# Mutating a minibinder against the Rubisco small chain

The target was a bacterial ribulose bisphosphate carboxylase small chain.

Target sequence: MELRTVQQGTFAFLPPLTDEQIRDQLQWILDQGYVVSVEYTDDPSPRNLFWRMWGLPMFDVKDAAAVWLEFEACRKAFPDQYIKINGYDPIRQGQAVSFVAHWPDAGR

Starting binder sequence: GPVRVHQIVIPVRPEELERIFERSKEFVRRKGLLKRVLVIPRPAYEAVDVFFKGTATEAEEFKRELKEFLAQ

The two are predicted to dock like this:
């Protein structure tokens, strides 16, 4: 299982992940002590700054299952939008990781 | 009261965004609240979002103190 971090641009160099890969990445993020947020948009451009937050950042979460439930709820509510997961380092107060976990089903 | 995550939105003009963002982070560090607070700049929304984990009473006190700090 290859885990990856997106440092700039939401979609640069990341292939679509399977559900298992997403769960593994979520657990890695939580293991770093990062605060997780879920965001969505219909415009995936790297210049697009208008991502909407799904719910609120998840403080003190230790198990990826809790994040997965929020991600899956977002995906069910907005299957036609891009959904990214962010990990925020609370000590540095900065985004440490970001990756797109759901691409709209453009071919279906 | 129950512990929740509270969203505090600081509206900012674009030219003030970086300053308010950095000042808000400084306040959080000074208060020793890094584990309970997340400061996120939202330039597209002309705001700084501050997410505070605590009771409603704690959040209101934090909001008041933050506003005072930013006014200095």

All structures and effects on binding below were computational predictions, not measurements.

## Round 1: Ala44Gly

Binder Ala44, in a loop, rested against target Leu49 and Phe50. Ala44Gly was entered as a predicted improvement on the starting design and was carried forward. Glycine only grazed those residues, but neighbouring binder Tyr45 gained a hydrogen bond to the target's Phe50 backbone. A smaller, more flexible residue may have let the tyrosine settle better.

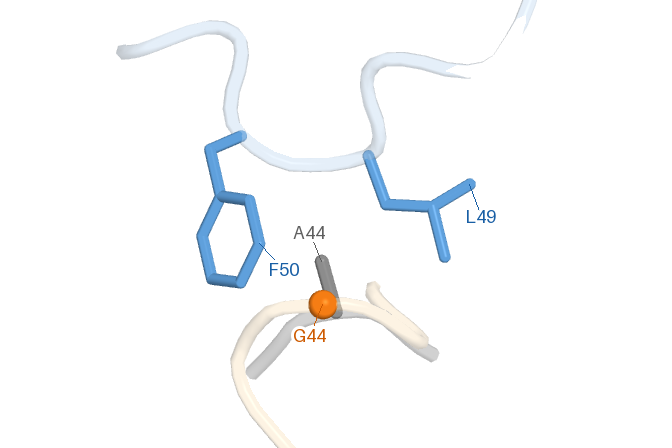
Ala44Gly beside target Leu49 and Phe50, with the old side chain gray, the new residue orange and target residues blue. Only one of the repeated predictions is pictured each time, with dashes for its possible hydrogen bonds; the discussion ignores those that don't recur across predictions.

## Round 2: Arg42Val

Binder Arg42, on strand 2, formed a salt bridge with target Glu39 and a hydrogen bond to the target's Trp51 backbone. Arg42Val seemed to hurt predicted binding badly. The variant could not be placed reliably, probably because a short, nonpolar valine could supply neither interaction.

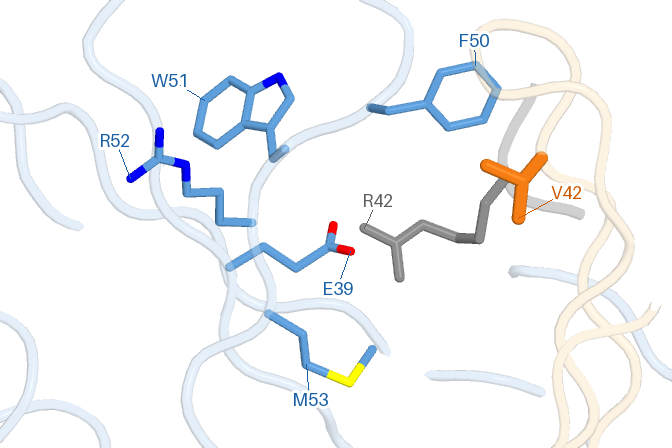
Arg42Val near target Glu39, Phe50 and Trp51.

## Round 3: Arg36Lys

Binder Arg36, in a loop, only brushed target Phe59. Introducing Arg36Lys roughly conserved the computed affinity, and the mutation was not kept. Lysine made the same faint contact, consistent with a charge-preserving swap at the edge of the interface.

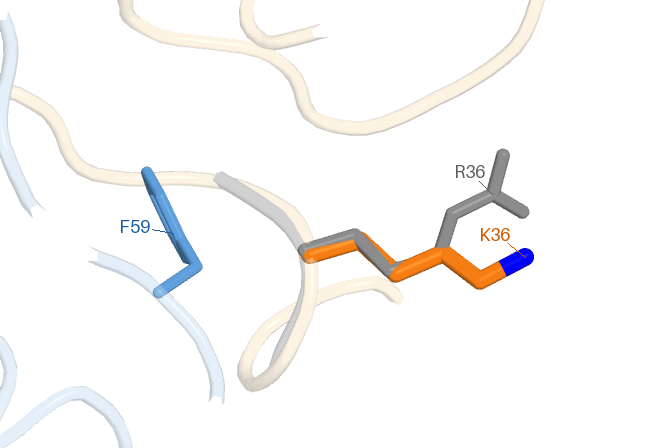
Arg36Lys beside target Phe59.

## Round 4: Lys53Ile

Binder Lys53, on strand 3, lay against target Phe59 and Asp60 and formed a salt bridge with the latter. Lys53Ile gave a much worse predicted binder. Isoleucine still touched Phe59 but lost Asp60, suggesting that hydrophobic contact could not replace a polar partner for the carboxylate.

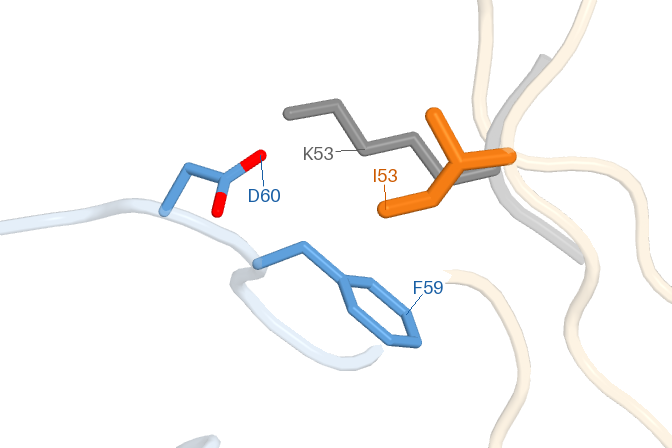
Lys53Ile beside target Phe59 and Asp60.

## Round 5: Leu34Asn, Arg36Lys and Lys63Glu

Binder loop residue Leu34 met target Gln93 through packing and a backbone hydrogen bond. Binder Arg36 grazed target Phe59, while Lys63, on helix 2, had no lasting contact. The variant's modelled grip was far looser than that of the best design so far.

Asn34 kept the Gln93 bond, touched target Ile91 and hydrogen-bonded to the Pro90 and Ile91 backbones. Elsewhere, binder Leu38 lost target Pro90, Val39 lost its backbone bond to Gln93, and Arg42 lost its salt bridge. These losses along strand 2 probably outweighed the gains, though no single mutation could be blamed.

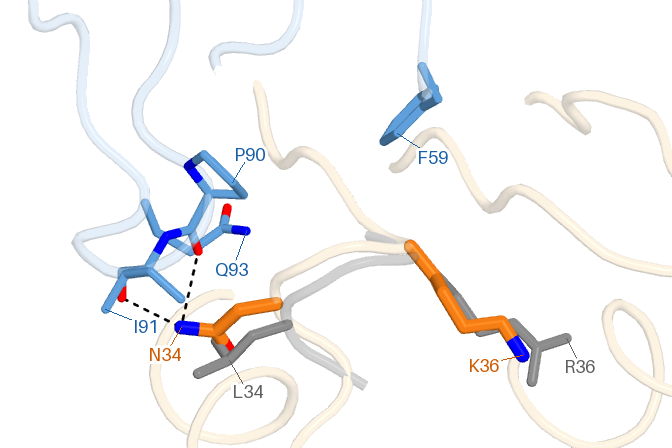
Leu34Asn and Arg36Lys near target Phe59, Pro90, Ile91 and Gln93.

## Round 6: Leu38Gln, Tyr45Leu and Phe51Trp

Binder Leu38, on strand 2, nestled among target Val35, Pro57, Phe59, Tyr88 and Pro90. Binder Tyr45 touched target Phe50 and Trp51 and bonded to their backbones, and binder Phe51, on strand 3, covered target Met53, Leu56, Pro57 and Phe59. The combination registered as a large predicted regression. No dependable pose emerged. Added polarity and bulk on the hydrophobic patch, or the missing tyrosine, could each have contributed.

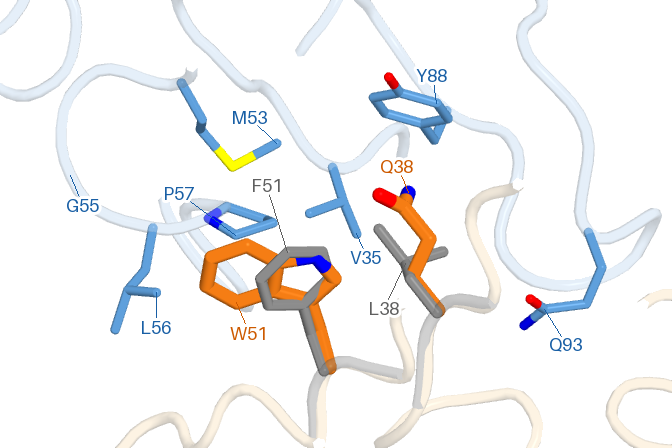
Leu38Gln and Phe51Trp laid onto the earlier design's pose, near target Val35, Met53, Leu56, Pro57 and Tyr88.

## Round 7: Arg29Thr, Val37Phe and Gly44Ile

Binder Arg29, on helix 1, skimmed target Arg92 and Gln93. The backbone of binder Val37, on strand 2, bonded to Gln93, and Gly44 grazed target Leu49 and Phe50. Together, the mutations seemed to damage predicted binding severely. The binder's placement became uncertain, so crowding at position 37 or 44 remained only a guess.

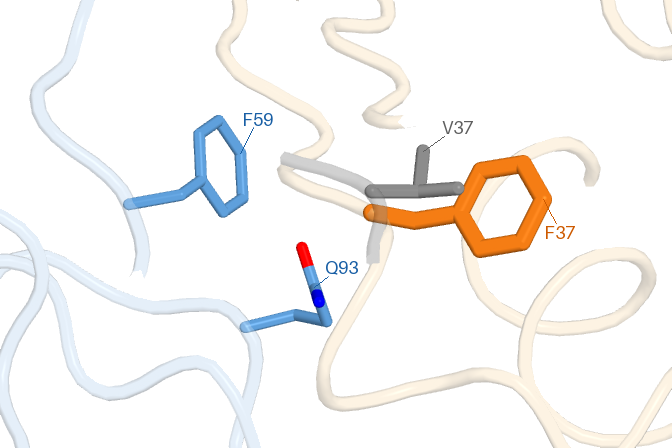
Val37Phe near target Phe59 and Gln93.

## Round 8: Tyr45Asp

Binder Tyr45 leaned on target Phe50 and Trp51 and hydrogen-bonded to both backbones. With Tyr45Asp introduced, computed affinity was heavily compromised. Aspartate scarcely reached Phe50 and made neither bond, probably because it lacked the ring's length and packing surface.

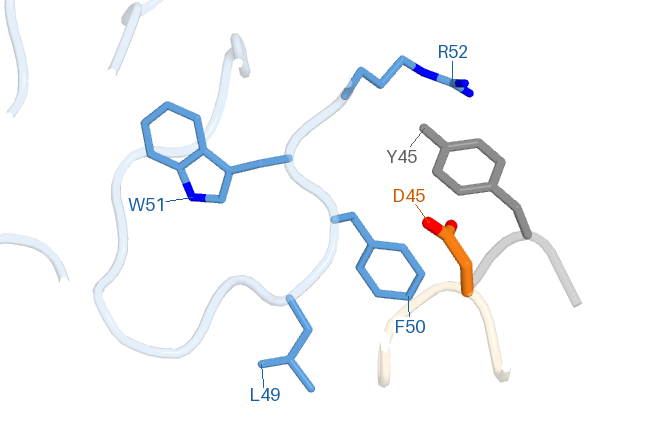
Tyr45Asp beside target Phe50 and Trp51.

## Round 9: Arg36Pro, Leu38Val and Gly44Asn

Binder Arg36 brushed target Phe59, Leu38 sat in the hydrophobic patch around target Pro57 and Tyr88, and Gly44 skimmed target Leu49 and Phe50. The result was a far worse binder in the prediction. It had no trustworthy pose. Proline's rigidity, valine's shorter reach and the loss of glycine were possible causes that could not be separated.

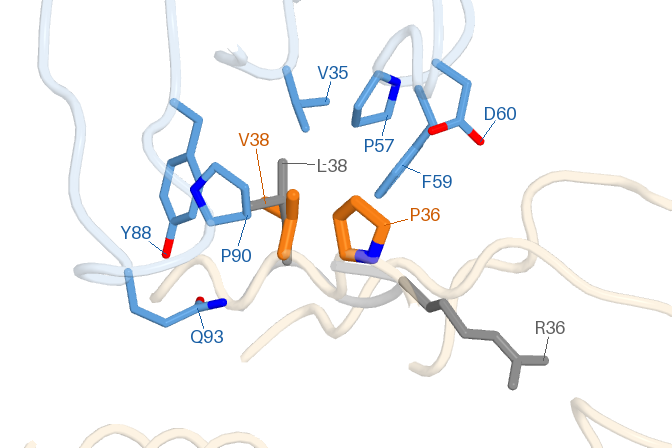
Leu38Val and Arg36Pro near target Val35, Pro57, Phe59 and Tyr88.

## Round 10: Gly44Lys

Binder Gly44 made only glancing contact with target Leu49 and Phe50. The Gly44Lys variant's predicted grip was much looser than before. No reliable complex emerged. Since glycine had also outperformed alanine, this loop position seemed to need small size or backbone freedom.

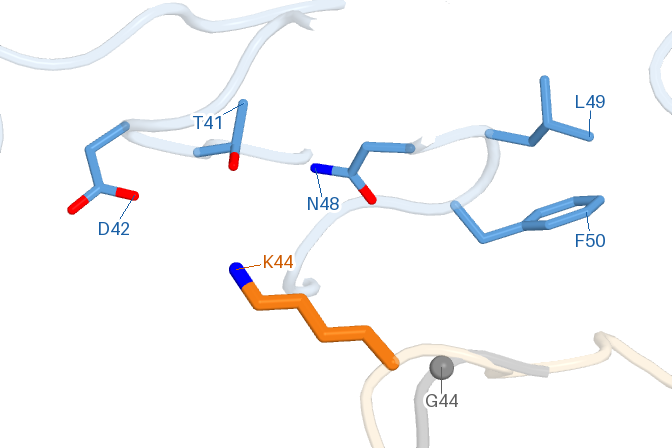
Gly44Lys near target Asn48, Leu49 and Phe50.

## Round 11: Val5Phe, Arg42Asn and Tyr45Phe

Binder Val5, on strand 1, touched target Leu56 and Phe59. Binder Arg42 paired with target Glu39 and, like Tyr45, bonded to the target loop around Trp51. This entry was a steep predicted regression from the best design so far. The pose was unresolved. Losing arginine's charge and tyrosine's hydroxyl plausibly mattered, but neither was isolated from the added bulk at position 5.

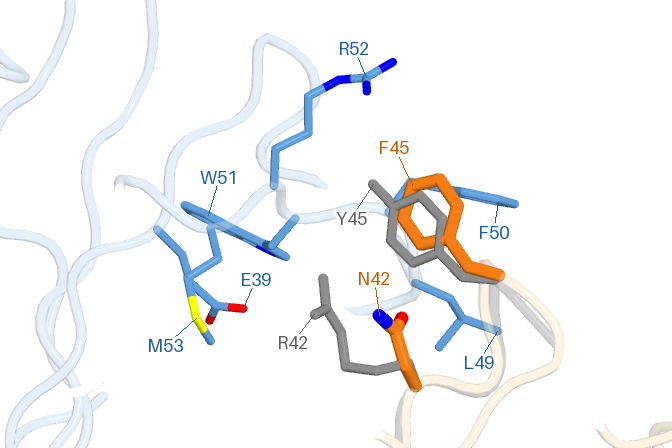
Tyr45Phe and Arg42Asn laid onto the earlier design's pose, near target Glu39, Phe50 and Trp51.

## Round 12: Tyr45Leu

Binder Tyr45 held target Phe50 and Trp51 through packing and bonds to their backbones. Tyr45Leu appeared to harm modelled binding greatly. Leucine still rested on Phe50 but lost Trp51 and the hydrogen bonds, suggesting that hydrophobicity alone was insufficient here.

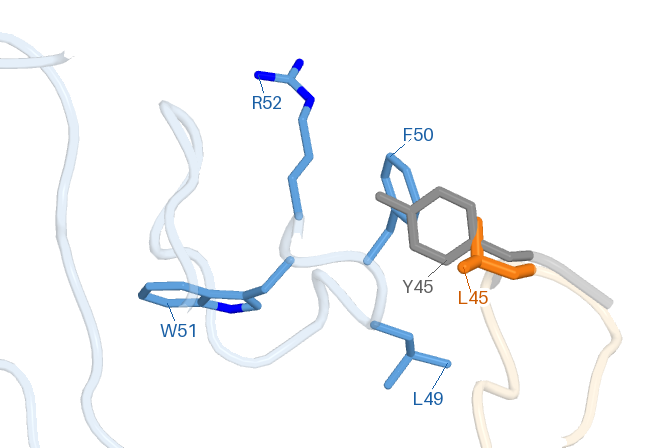
Tyr45Leu beside target Phe50 and Trp51.

## Round 13: Val37Ala

Binder Val37 hydrogen-bonded to target Gln93 through its backbone. Introducing Val37Ala improved the predicted affinity, and it was carried forward alongside Ala44Gly. Alanine kept the bond, while binder Leu34 lost its own bond to Gln93 and Leu38 lost contact with target Pro90. The contacts did not explain the gain.

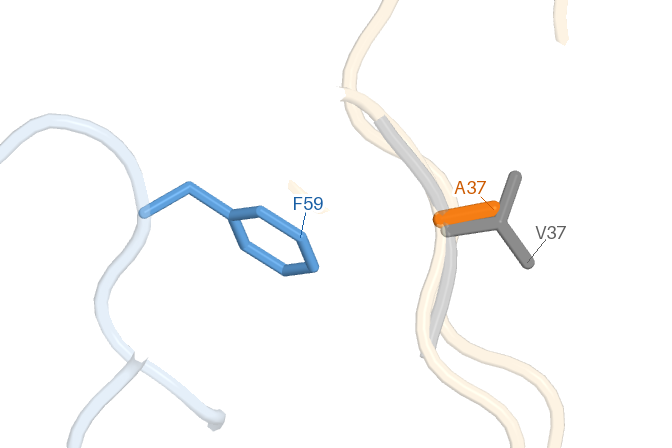
Val37Ala near target Phe59.

## Round 14: Tyr45Asp, with Ala37 in place

Binder Tyr45 still packed against and bonded to target Phe50 and Trp51. Tyr45Asp again made a far worse predicted binder. Only a faint contact with Phe50 remained, so the dependence on tyrosine had apparently survived the change at position 37.

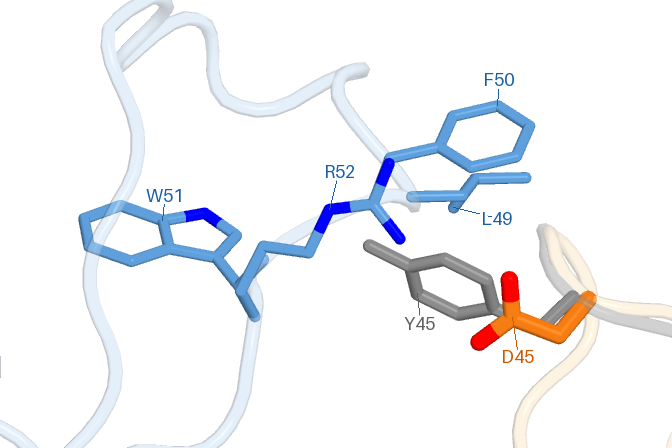
Tyr45Asp near target Leu49, Phe50, Trp51 and Arg52.

## Round 15: Lys53Asn

Binder Lys53 lay on target Phe59 and formed a salt bridge with Asp60. The Lys53Asn variant's computed grip was about as tight as before, and lysine was retained. Asparagine kept the Phe59 contact and hydrogen-bonded to Asp60, while binder Gln7 gained contact with target Leu56. Set beside Lys53Ile, this suggested that Asp60 needed a polar partner, though not necessarily a charged one.

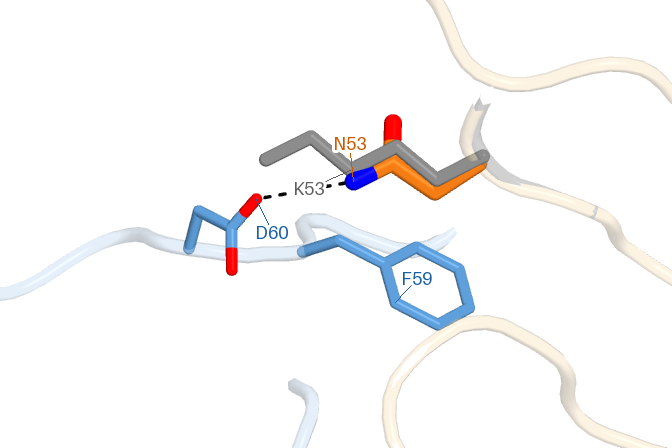
Lys53Asn beside target Phe59 and Asp60.

## Round 16: Ile40Phe

Binder Ile40, on strand 2, sat against target Tyr88. Ile40Phe went down as a large predicted regression. The variant could not be positioned with confidence, perhaps because the rigid ring did not fit the space that isoleucine had filled.

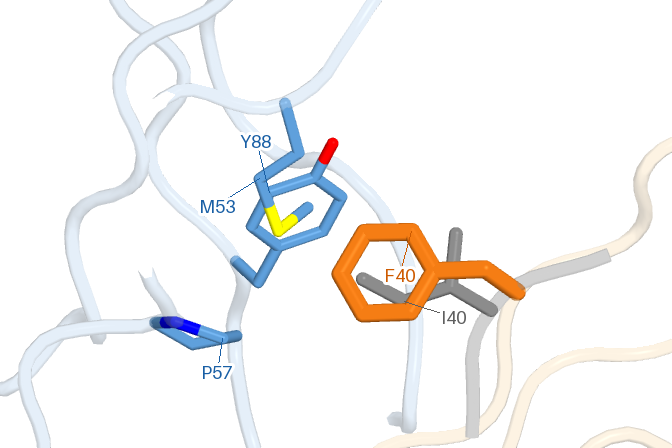
Ile40Phe near target Met53, Pro57 and Tyr88.

## Round 17: Glu46Arg, Glu60Ala and Glu68Ala

Binder Glu46, on strand 3, and Glu60 and Glu68, on helix 2, had no persistent target contacts. Together, the mutations seemed to help predicted binding, and all were kept. The new residues made no lasting contacts either, leaving the gain unexplained. Reduced negative charge or alanine's preference for helices might have contributed, but no mutation was tested alone.

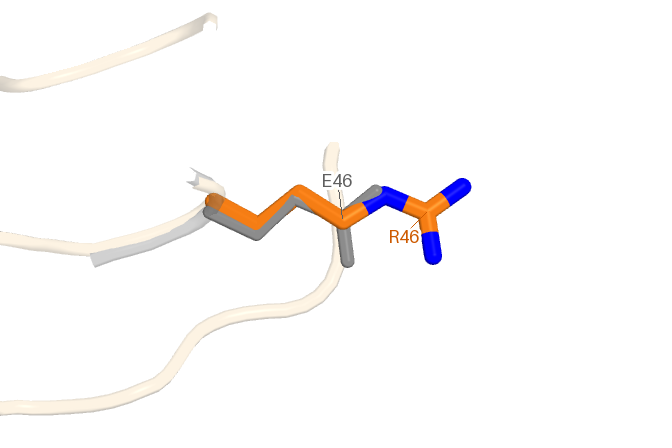
Glu46Arg, with no target residue close enough to be drawn.

## The final design

The best design overall carried Val37Ala, Ala44Gly, Glu46Arg, Glu60Ala and Glu68Ala. It was predicted to bind far better than the starting design, with a confidently modelled interface.

Final binder sequence: GPVRVHQIVIPVRPEELERIFERSKEFVRRKGLLKRALVIPRPGYRAVDVFFKGTATEAAEFKRELKAFLAQ

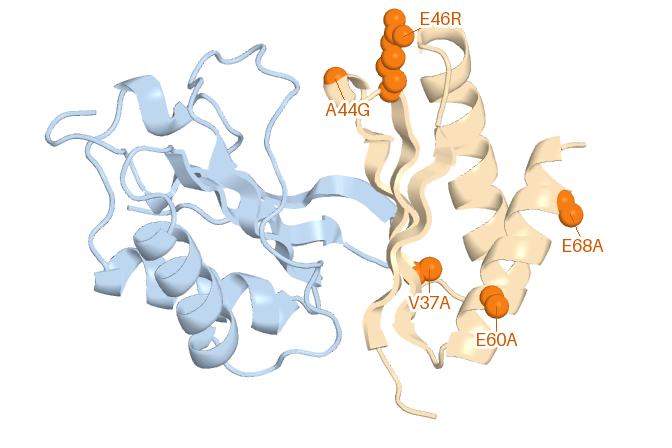
The final complex, with the target pale blue, the binder pale orange and side chains that differ from the start as orange spheres.

## What this target wants from a binder

The predictions favored a hydrophobic centre flanked by polar anchors. Binder Val5, Leu38, Ile40 and Phe51 covered the target patch around Leu56, Pro57, Phe59 and Tyr88, although only Ile40 was mutated alone. The binder backbone at positions 37 and 39 bonded to target Gln93, with alanine preferred over valine at 37.

The favored binder anchors were a long, positive arginine at 42 for target Glu39, a tyrosine at 45 for target Phe50 and Trp51, and a hydrogen-bond donor, lysine or asparagine, at 53 for target Asp60. Glycine did best at 44, and fewer glutamates outside the interface may have helped. The predictions argued against aromatic bulk at 40, a large side chain at 44, aliphatic replacements at 42, 45 or 53, and a short acidic residue at 45.